Changing a nanobody against a PepSY-like domain protein

The target is a putative beta-lactamase-inhibitor-like PepSY-like domain-containing protein from Flavobacteriaceae.

Target sequence: MKNKKLATVALTVLGAFTVFAQDINPNDVPVNLKQNFKQNYPQASDIEWEMNGQAYKVEFDANRQEYEIWYATDGNITKTEQEMTEADLPQTIKTVIADNYLGYKVDSVEKTIENGDITYKVELEKGWNDEKEVVFDENGKVLSEIID

Starting nanobody, numbered sequentially along the chain: QVQLQESGGGLVMTGGSLRLSCAVSGRTSDVGAVAWFRQAPGKEREFVSGMVLLTGATYSADSVKDRFTISRDKTKNTVYLQMNSLKPEDTAVYYCAAQSWTKNIPYQDEENLDYWGQGTQVTVSS

The two are predicted to dock like this:
Amino acid sequence: MKNKKLATVALTVLGAFTVFAQDINPNDVPVNLKQNFKQNYPQASDIEWEMNGQAYKVEFDANRQEYEIWYATDGNITKTEQEMTEADLPQTIKTVIADNYLGYKVDSVEKTIENGDITYKVELEKGWNDEKEVVFDENGKVLSEIID
Amino acid sequence: QVQLQESGGGLVMTGGSLRLSCAVSGRTSDVGAVAWFRQAPGKEREFVSGMVLLTGATYSADSVKDRFTISRDKTKNTVYLQMNSLKPEDTAVYYCAAQSWTKNIPYQDEENLDYWGQGTQVTVSS
Repeated sequence: MKNKKLATVALTVLGAFTVFAQDINPNDVPVNLKQNFKQNYPQASDIEWEMNGQAYKVEFDANRQEYEIWYATDGNITKTEQEMTEADLPQTIKTVIADNYLGYKVDSVEKTIENGDITYKVELEKGWNDEKEVVFDENGKVLSEIID
Repeated sequence: QVQLQESGGGLVMTGGSLRLSCAVSGRTSDVGAVAWFRQAPGKEREFVSGMVLLTGATYSADSVKDRFTISRDKTKNTVYLQMNSLKPEDTAVYYCAAQSWTKNIPYQDEENLDYWGQGTQVTVSS
């Protein structure tokens, strides 16, 4: 879901003040950025542009999946996020989940590429009120775990 | 570093089919797009087909879009060019090229590609 990430990551970076990324009119996005995006992602739908400081983020759907791309001020990509399914997880991560999280089901998966590093954020649930957020590297090492 | 190695070229009759492979090795997570280019004797190198790896979105030149299909096997870090209904004018050296994942510029322009393979010859005879 496009709105599910709004509060978690951005607020921790911004410290004491509450600033949300703002949807902007597509006409306010630099022309070359929009043209390059359209050329590279011609099947993108539900396109929403946001300004975050002096940088831009685009959210869009393609192949029945949700994507986000962050652009630096020079137009280069700094981060991508992609929603995916349990089936799309590396086998090593599937094995860790099966072995160490008995009884949990995968609710959602988000792949992030940032600074050349690949991570997978996996939402796990057991029953209706036992939820965990586990972040893995691409080799299946647990980088963090949050119990909700 | 990223290395690209093409294979699958050769001699084929008019109307035939051929599948080219581009194996990507080294730091494969640095690659954001893969494109095929070709250069016929005495002509400038031209774009054939390409793919953005984030979504798998593809684009092919108008001259080949009905006959050539780009695809990939993520588990093998390999991108393919399936060439059907080949014509003598498809005779060329075919190059695989790649663009860094951080770039947001057209991969259809050869000057925007960061890594290049050595090429594979395709010859279409009557």

All structures and outcomes here come from computer prediction, not from an assay.

Trial 1 changes the starting binder's alanine 57 to lysine. This CDR2 alanine only grazes the target's Asn40, Pro42 and Gln43. The change is predicted to be strongly deleterious. Lysine packs against Gln43, but binder Gln108 loses target Gln39, suggesting that the long side chain shifts the fit.

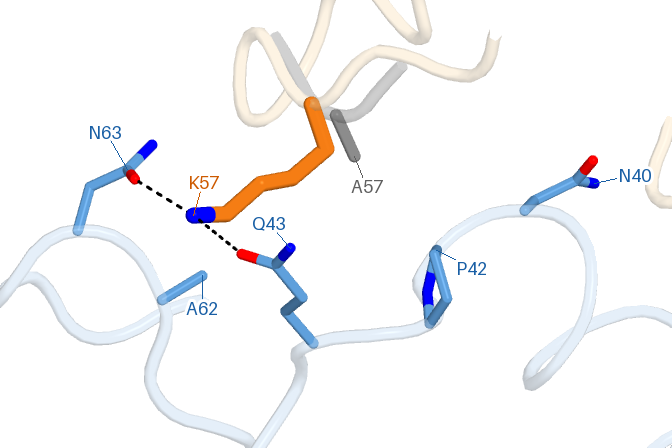
Alanine 57 to lysine, with the old side chain gray, the new one orange, and target residues including Asn40, Pro42 and Gln43 blue. Dashes in these pictures mark polar contacts in a single prediction; some don't hold up in repeat predictions, and the text doesn't count them.

Trial 2 changes glutamine 108 to histidine in CDR3, where glutamine packs against and hydrogen-bonds to target Gln39. The predicted effect is neutral, so the starting design remains the parent. Histidine keeps the hydrogen bond, which may be enough.

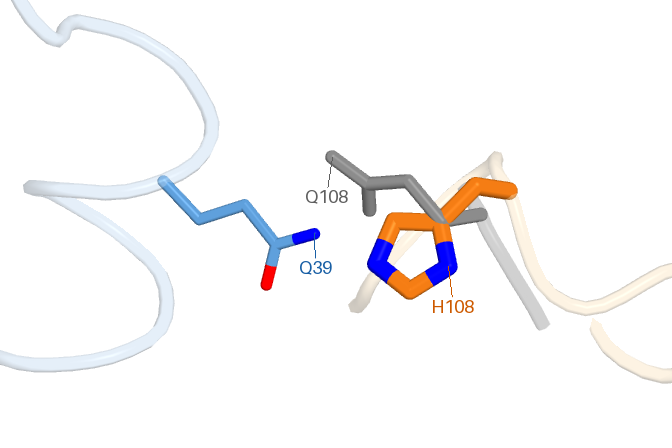
Glutamine 108 to histidine, with target Gln39.

Trial 3 combines valine 52 to lysine and proline 106 to tyrosine. The valine rests on target Asn40 and Tyr41, the proline on Gln39. The pair is predicted to be neutral and is not kept. Both replacements retain that packing, while binder Asn104 gains a hydrogen bond to target Asn40 and binder Gln108 loses Gln39, perhaps an even trade.

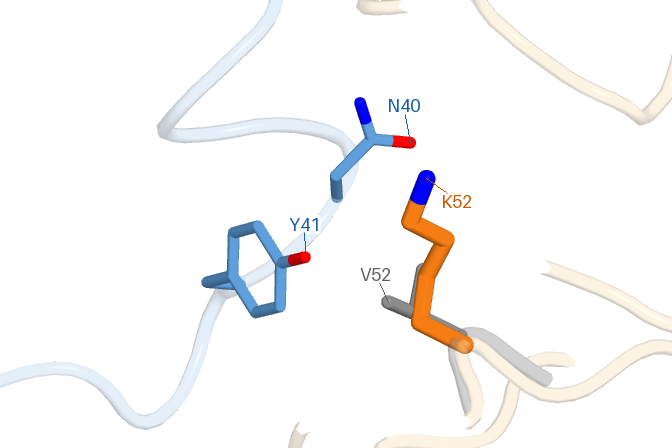
Valine 52 to lysine, with target Asn40 and Tyr41.

Trial 4 makes serine 29 to aspartate and isoleucine 105 to valine. The CDR1 serine brushes target Gly116 and Ile118, and the isoleucine brushes Asn36 and Asn40. Predicted binding is about unchanged, and the parent stays. Valine remains peripheral, and aspartate approaches the like-charged target Glu138 without evident net cost.

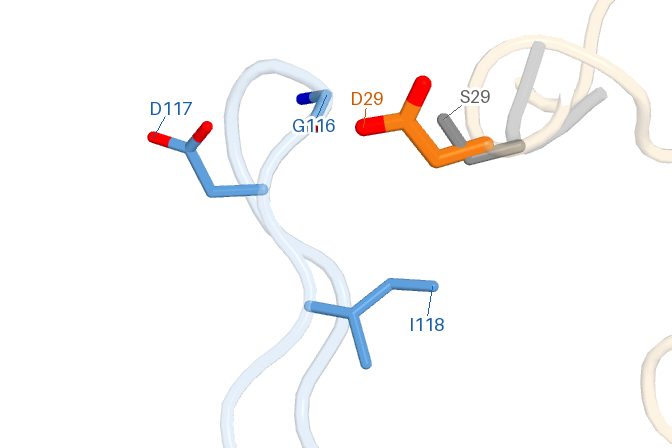
Serine 29 to aspartate, with target Gly116, Asp117 and Ile118.

Trial 5 pairs leucine 54 to proline with proline 106 to tyrosine. The CDR2 leucine nestles among target Tyr41, Tyr67, Ile69 and Thr80, and the proline lies on Gln39. A much weaker binder is expected, with no reliable placement on the target. Since Tyr106 was tolerated in trial 3, suspicion falls on Pro54, which shortens a hydrophobic side chain and constrains the backbone.

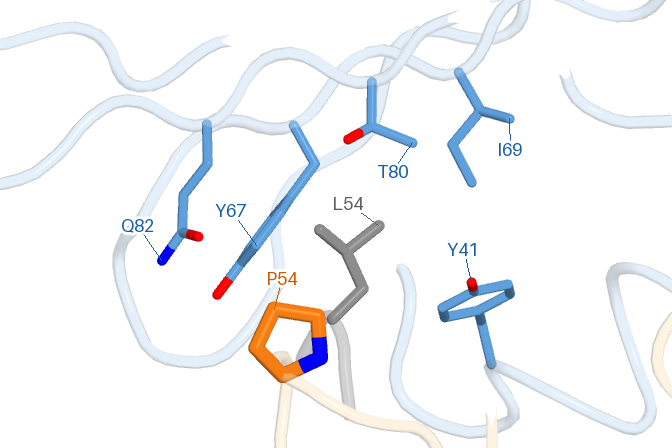
Leucine 54 to proline, laid onto the parent's pose, with target Tyr41, Tyr67, Ile69 and Thr80.

Trial 6 changes asparagine 104 to isoleucine. This CDR3 residue makes a backbone hydrogen bond to target Asn36 and packs against Tyr71 and Ile77. The prediction is strongly deleterious, and the binding pose becomes uncertain. A branched, wholly nonpolar side chain may suit this partly polar site poorly.

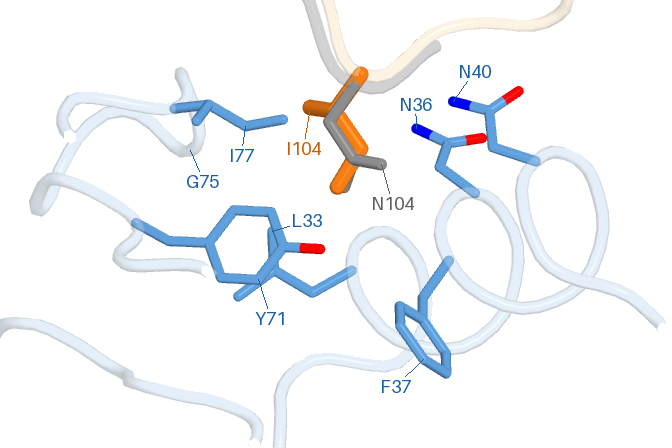
Asparagine 104 to isoleucine, with target Asn36, Asn40, Tyr71 and Ile77.

Trial 7 makes asparagine 104 to glycine and glutamine 108 to proline, replacing the partners of target Asn36, Tyr71 and Ile77, and of Gln39, respectively. This variant is expected to be a weaker binder. Glycine only skims the surface and proline makes no lasting contact, so either loss could be responsible.

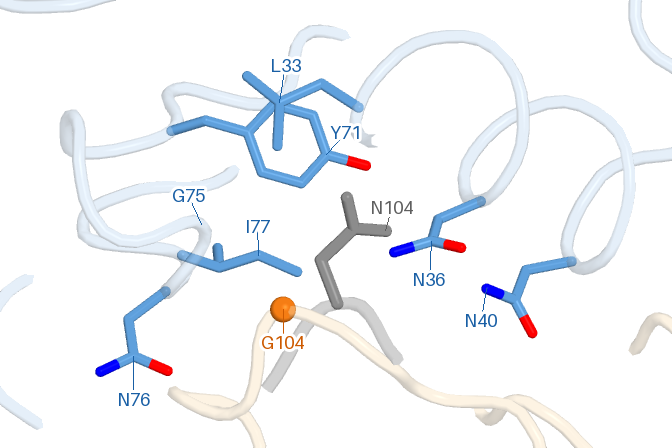
Asparagine 104 to glycine, with target Asn36, Tyr71 and Ile77.

Trial 8 combines threonine 102 to aspartate with asparagine 104 to leucine. The threonine hydrogen-bonds backbone to backbone with target Ile77, which the asparagine also touches. Together they are predicted to be severely deleterious, leaving no dependable pose. Leucine may share isoleucine's difficulty at 104, but aspartate's part cannot be separated.

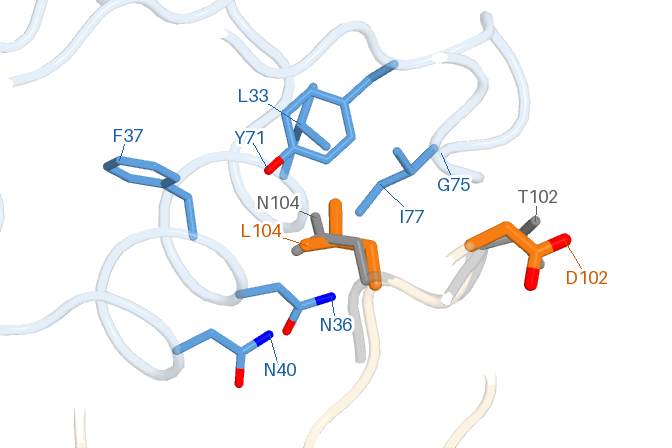
Asparagine 104 to leucine and threonine 102 to aspartate, with target Asn36, Tyr71 and Ile77.

Trial 9 changes alanine 57 to valine, at its light contact with target Asn40, Pro42 and Gln43. A far weaker binder is expected. Valine packs on Pro42, and no lost contact explains the drop. Taken with the lysine result, this suggests little room beyond a methyl group.

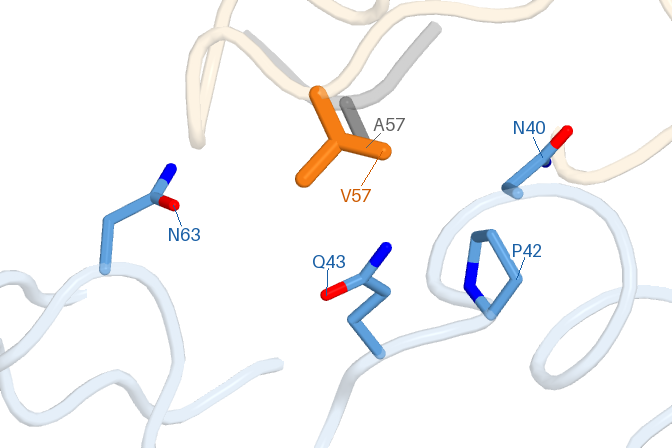
Alanine 57 to valine, with target Asn40, Pro42 and Gln43.

Trial 10 changes threonine 55 to arginine. The CDR2 threonine sits against target Tyr41, Phe60 and Tyr67, with a backbone hydrogen bond to Asn63. Arginine is predicted to be highly deleterious, and the complex cannot be modelled with confidence. It is probably too long and too charged for this aromatic niche.

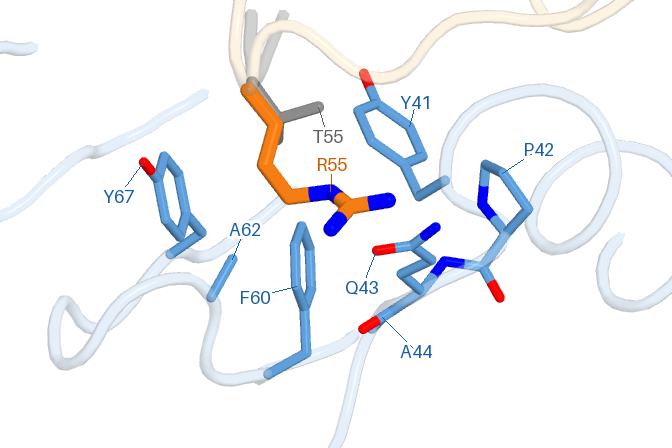
Threonine 55 to arginine, with target Tyr41, Phe60 and Tyr67.

Trial 11 changes leucine 54 to phenylalanine, amid target Tyr41, Tyr67, Ile69 and Thr80. The predicted effect is deleterious. The ring keeps those neighbors and reaches Glu81, so the contacts alone do not account for the loss. Leucine may simply fit the space better.

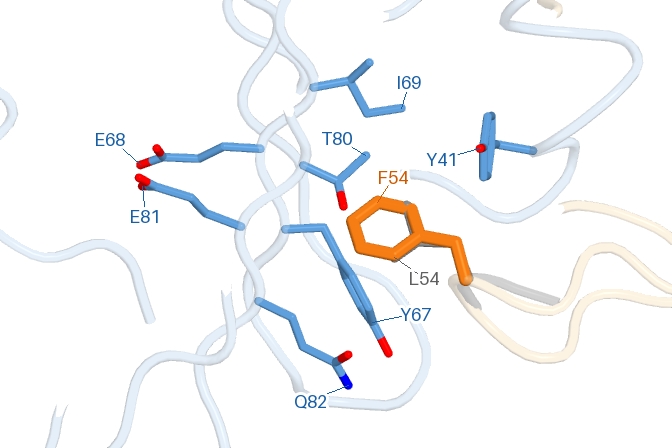
Leucine 54 to phenylalanine, with target Tyr41, Tyr67, Ile69, Thr80 and Glu81.

Trial 12 makes alanine 57 to leucine, near target Pro42, and asparagine 104 to threonine, against Asn36, Tyr71 and Ile77. The result is expected to be a weaker binder. Leucine packs on target Tyr41, Gln43 and Ala62. Threonine keeps Tyr71, loses Ile77 and moves its backbone hydrogen bond to Asn40, while binder Gln108 leaves Gln39. Either change could be unsettling the fit.

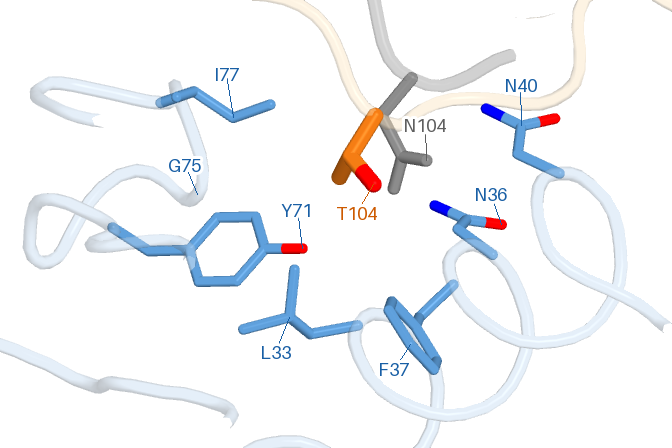
Asparagine 104 to threonine, with target Asn36, Asn40, Tyr71 and Ile77.

Trial 13 pairs leucine 54 to tyrosine, in the target's patch around Tyr67 and Ile69, with proline 106 to glycine, over Gln39. The prediction is strongly deleterious, with no trustworthy pose. Tyrosine may crowd the patch, and glycine may loosen CDR3.

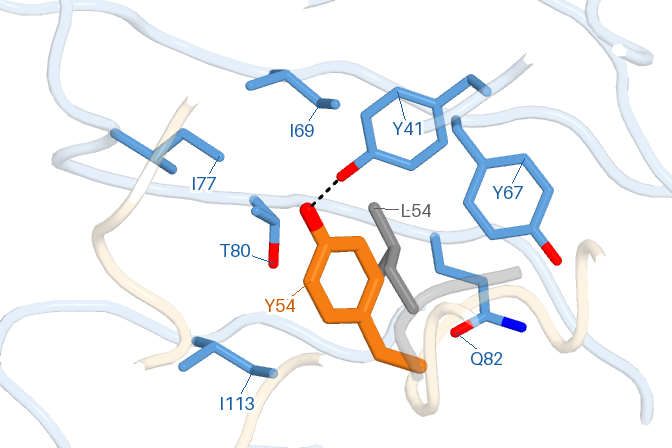
Leucine 54 to tyrosine, with target Tyr41, Tyr67, Ile69 and Thr80.

Trial 14 makes glutamine 99 to methionine and isoleucine 105 to leucine, both in CDR3. The glutamine has no lasting target contact, and the isoleucine grazes target Asn36 and Asn40. The pair is predicted to be beneficial and becomes the parent. Leu105 makes a backbone hydrogen bond to Asn40, and binder Asn104 adds one to the backbone of target Leu33. The loop may sit better against the target's helix, although Met99, still away from the target, could contribute indirectly.

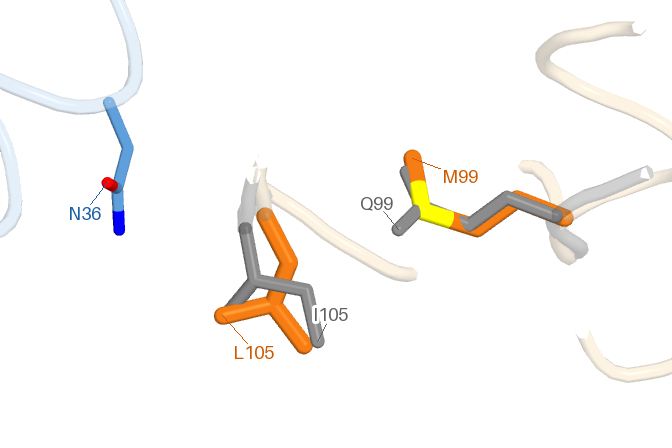
Isoleucine 105 to leucine and glutamine 99 to methionine, with target Asn36.

Trial 15 combines valine 52 to asparagine with leucine 105 to alanine. The valine packs on target Asn40 and Tyr41, and the leucine's backbone bonds to Asn40. A much weaker binder than the new parent is expected. Asn52 retains only Tyr41, Ala105 loses the hydrogen bond, and binder Asn104 trades target Leu33 for Asn40. Reduced nonpolar bulk at either position may be the cause.

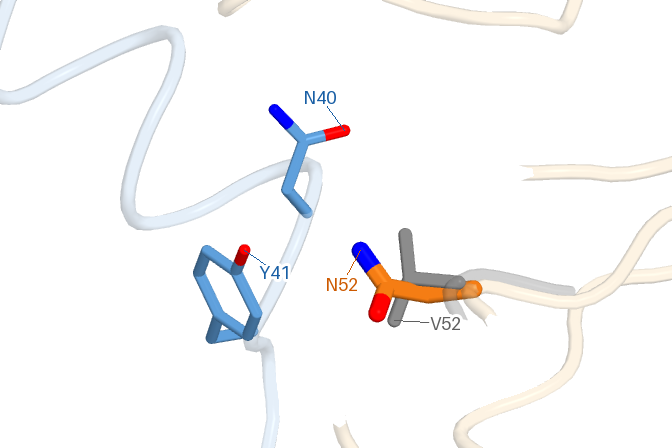
Valine 52 to asparagine, with target Asn40 and Tyr41.

Trial 16 makes valine 31 to alanine and valine 52 to isoleucine. Val31, in CDR1, has no persistent target contact, while Val52 lies on target Asn40 and Tyr41. A stronger binder is expected, and both changes carry forward. Isoleucine keeps the same partners, and binder Arg27 now packs on target Gly116. Fuller packing at 52 and a repositioned CDR1 are both plausible reasons.

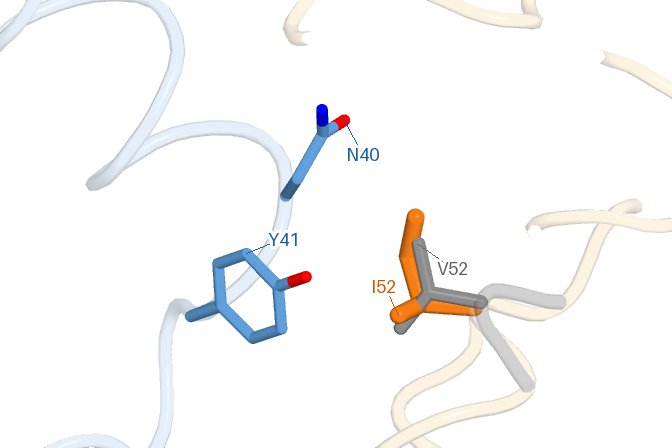
Valine 52 to isoleucine, with target Asn40 and Tyr41.

Trial 17 makes isoleucine 52 to valine, on target Asn40 and Tyr41, and tryptophan 101 to lysine. The CDR3 tryptophan spans target Ile77 to Lys79 and Ile113 to Gly116. The combination is predicted to be strongly deleterious. Valine keeps its partners, but lysine touches only Ile113, and binder Arg27 loses Gly116 and its salt bridge to target Asp117. Losing the broad ring is the likelier cause, though it is not tested alone.

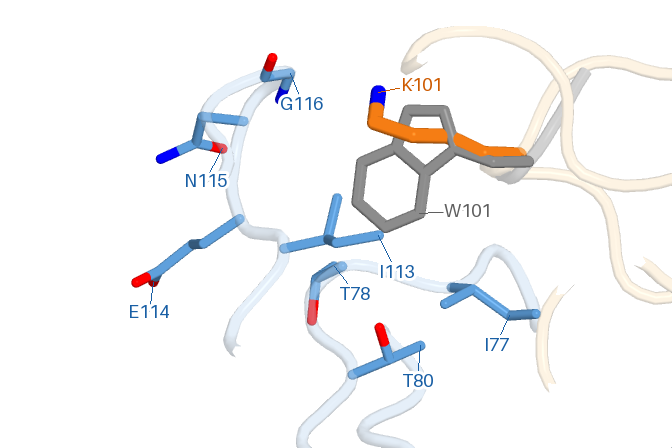
Tryptophan 101 to lysine, with target Ile77, Thr78 and Ile113 to Gly116.

Trial 18 changes asparagine 104 to glutamate, where asparagine contacts target Asn36, Tyr71 and Ile77. This is predicted to be beneficial and is kept. Glutamate retains those contacts, extends its packing to Leu33 and Phe37, and hydrogen-bonds to Asn40 and Tyr71. Its longer stem and polar tip appear to satisfy both sides of the site's chemistry.

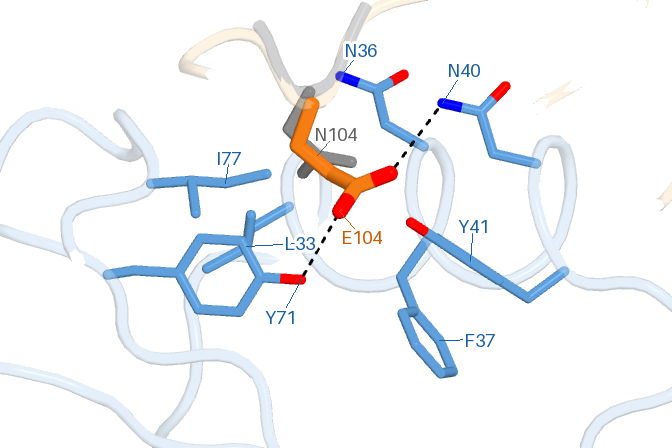
Asparagine 104 to glutamate, with target Leu33, Asn36, Phe37, Asn40, Tyr71 and Ile77.

The best design carries Ala31, Ile52, Met99, Glu104 and Leu105. It has a confidently modelled interface and is expected to be a far stronger binder than the start.

Final sequence: QVQLQESGGGLVMTGGSLRLSCAVSGRTSDAGAVAWFRQAPGKEREFVSGMILLTGATYSADSVKDRFTISRDKTKNTVYLQMNSLKPEDTAVYYCAAMSWTKELPYQDEENLDYWGQGTQVTVSS

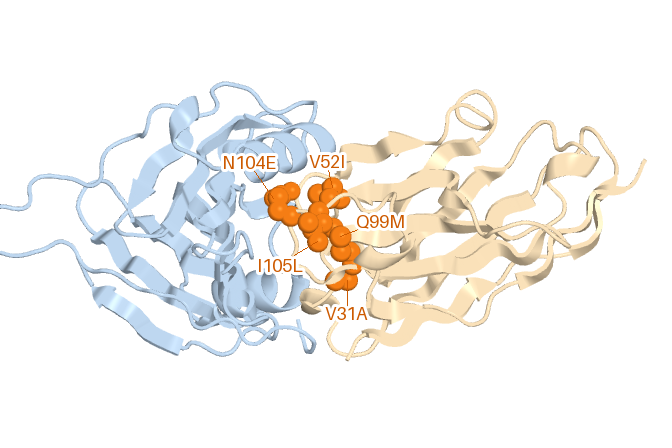
The final complex, with the target pale blue, the binder pale orange and the changed side chains as orange spheres.

Against this target, the predictions favor a CDR2 with moderately sized hydrophobic side chains: Ile52 on target Asn40 and Tyr41, and Leu54 among Tyr41, Tyr67 and Ile69. Compact Thr55 and small Ala57 complete that loop. In CDR3, they favor the broad ring of Trp101 across target Ile77 and Ile113, the backbone pairing of Thr102 with Ile77, a long polar Glu104 reaching Asn40 and Tyr71, and Leu105 beside the helix. CDR1's Arg27 adds a salt bridge to target Asp117. Support for Ala31, Ile52, Met99, Trp101, Thr102 and Leu105 comes only from paired changes.

Binder positions 29, 106 and 108 tolerate some substitutions. The predictions disfavor proline or aromatic rings at 54, arginine at 55, larger residues at 57, lysine at 101, and nonpolar or very short side chains at 104.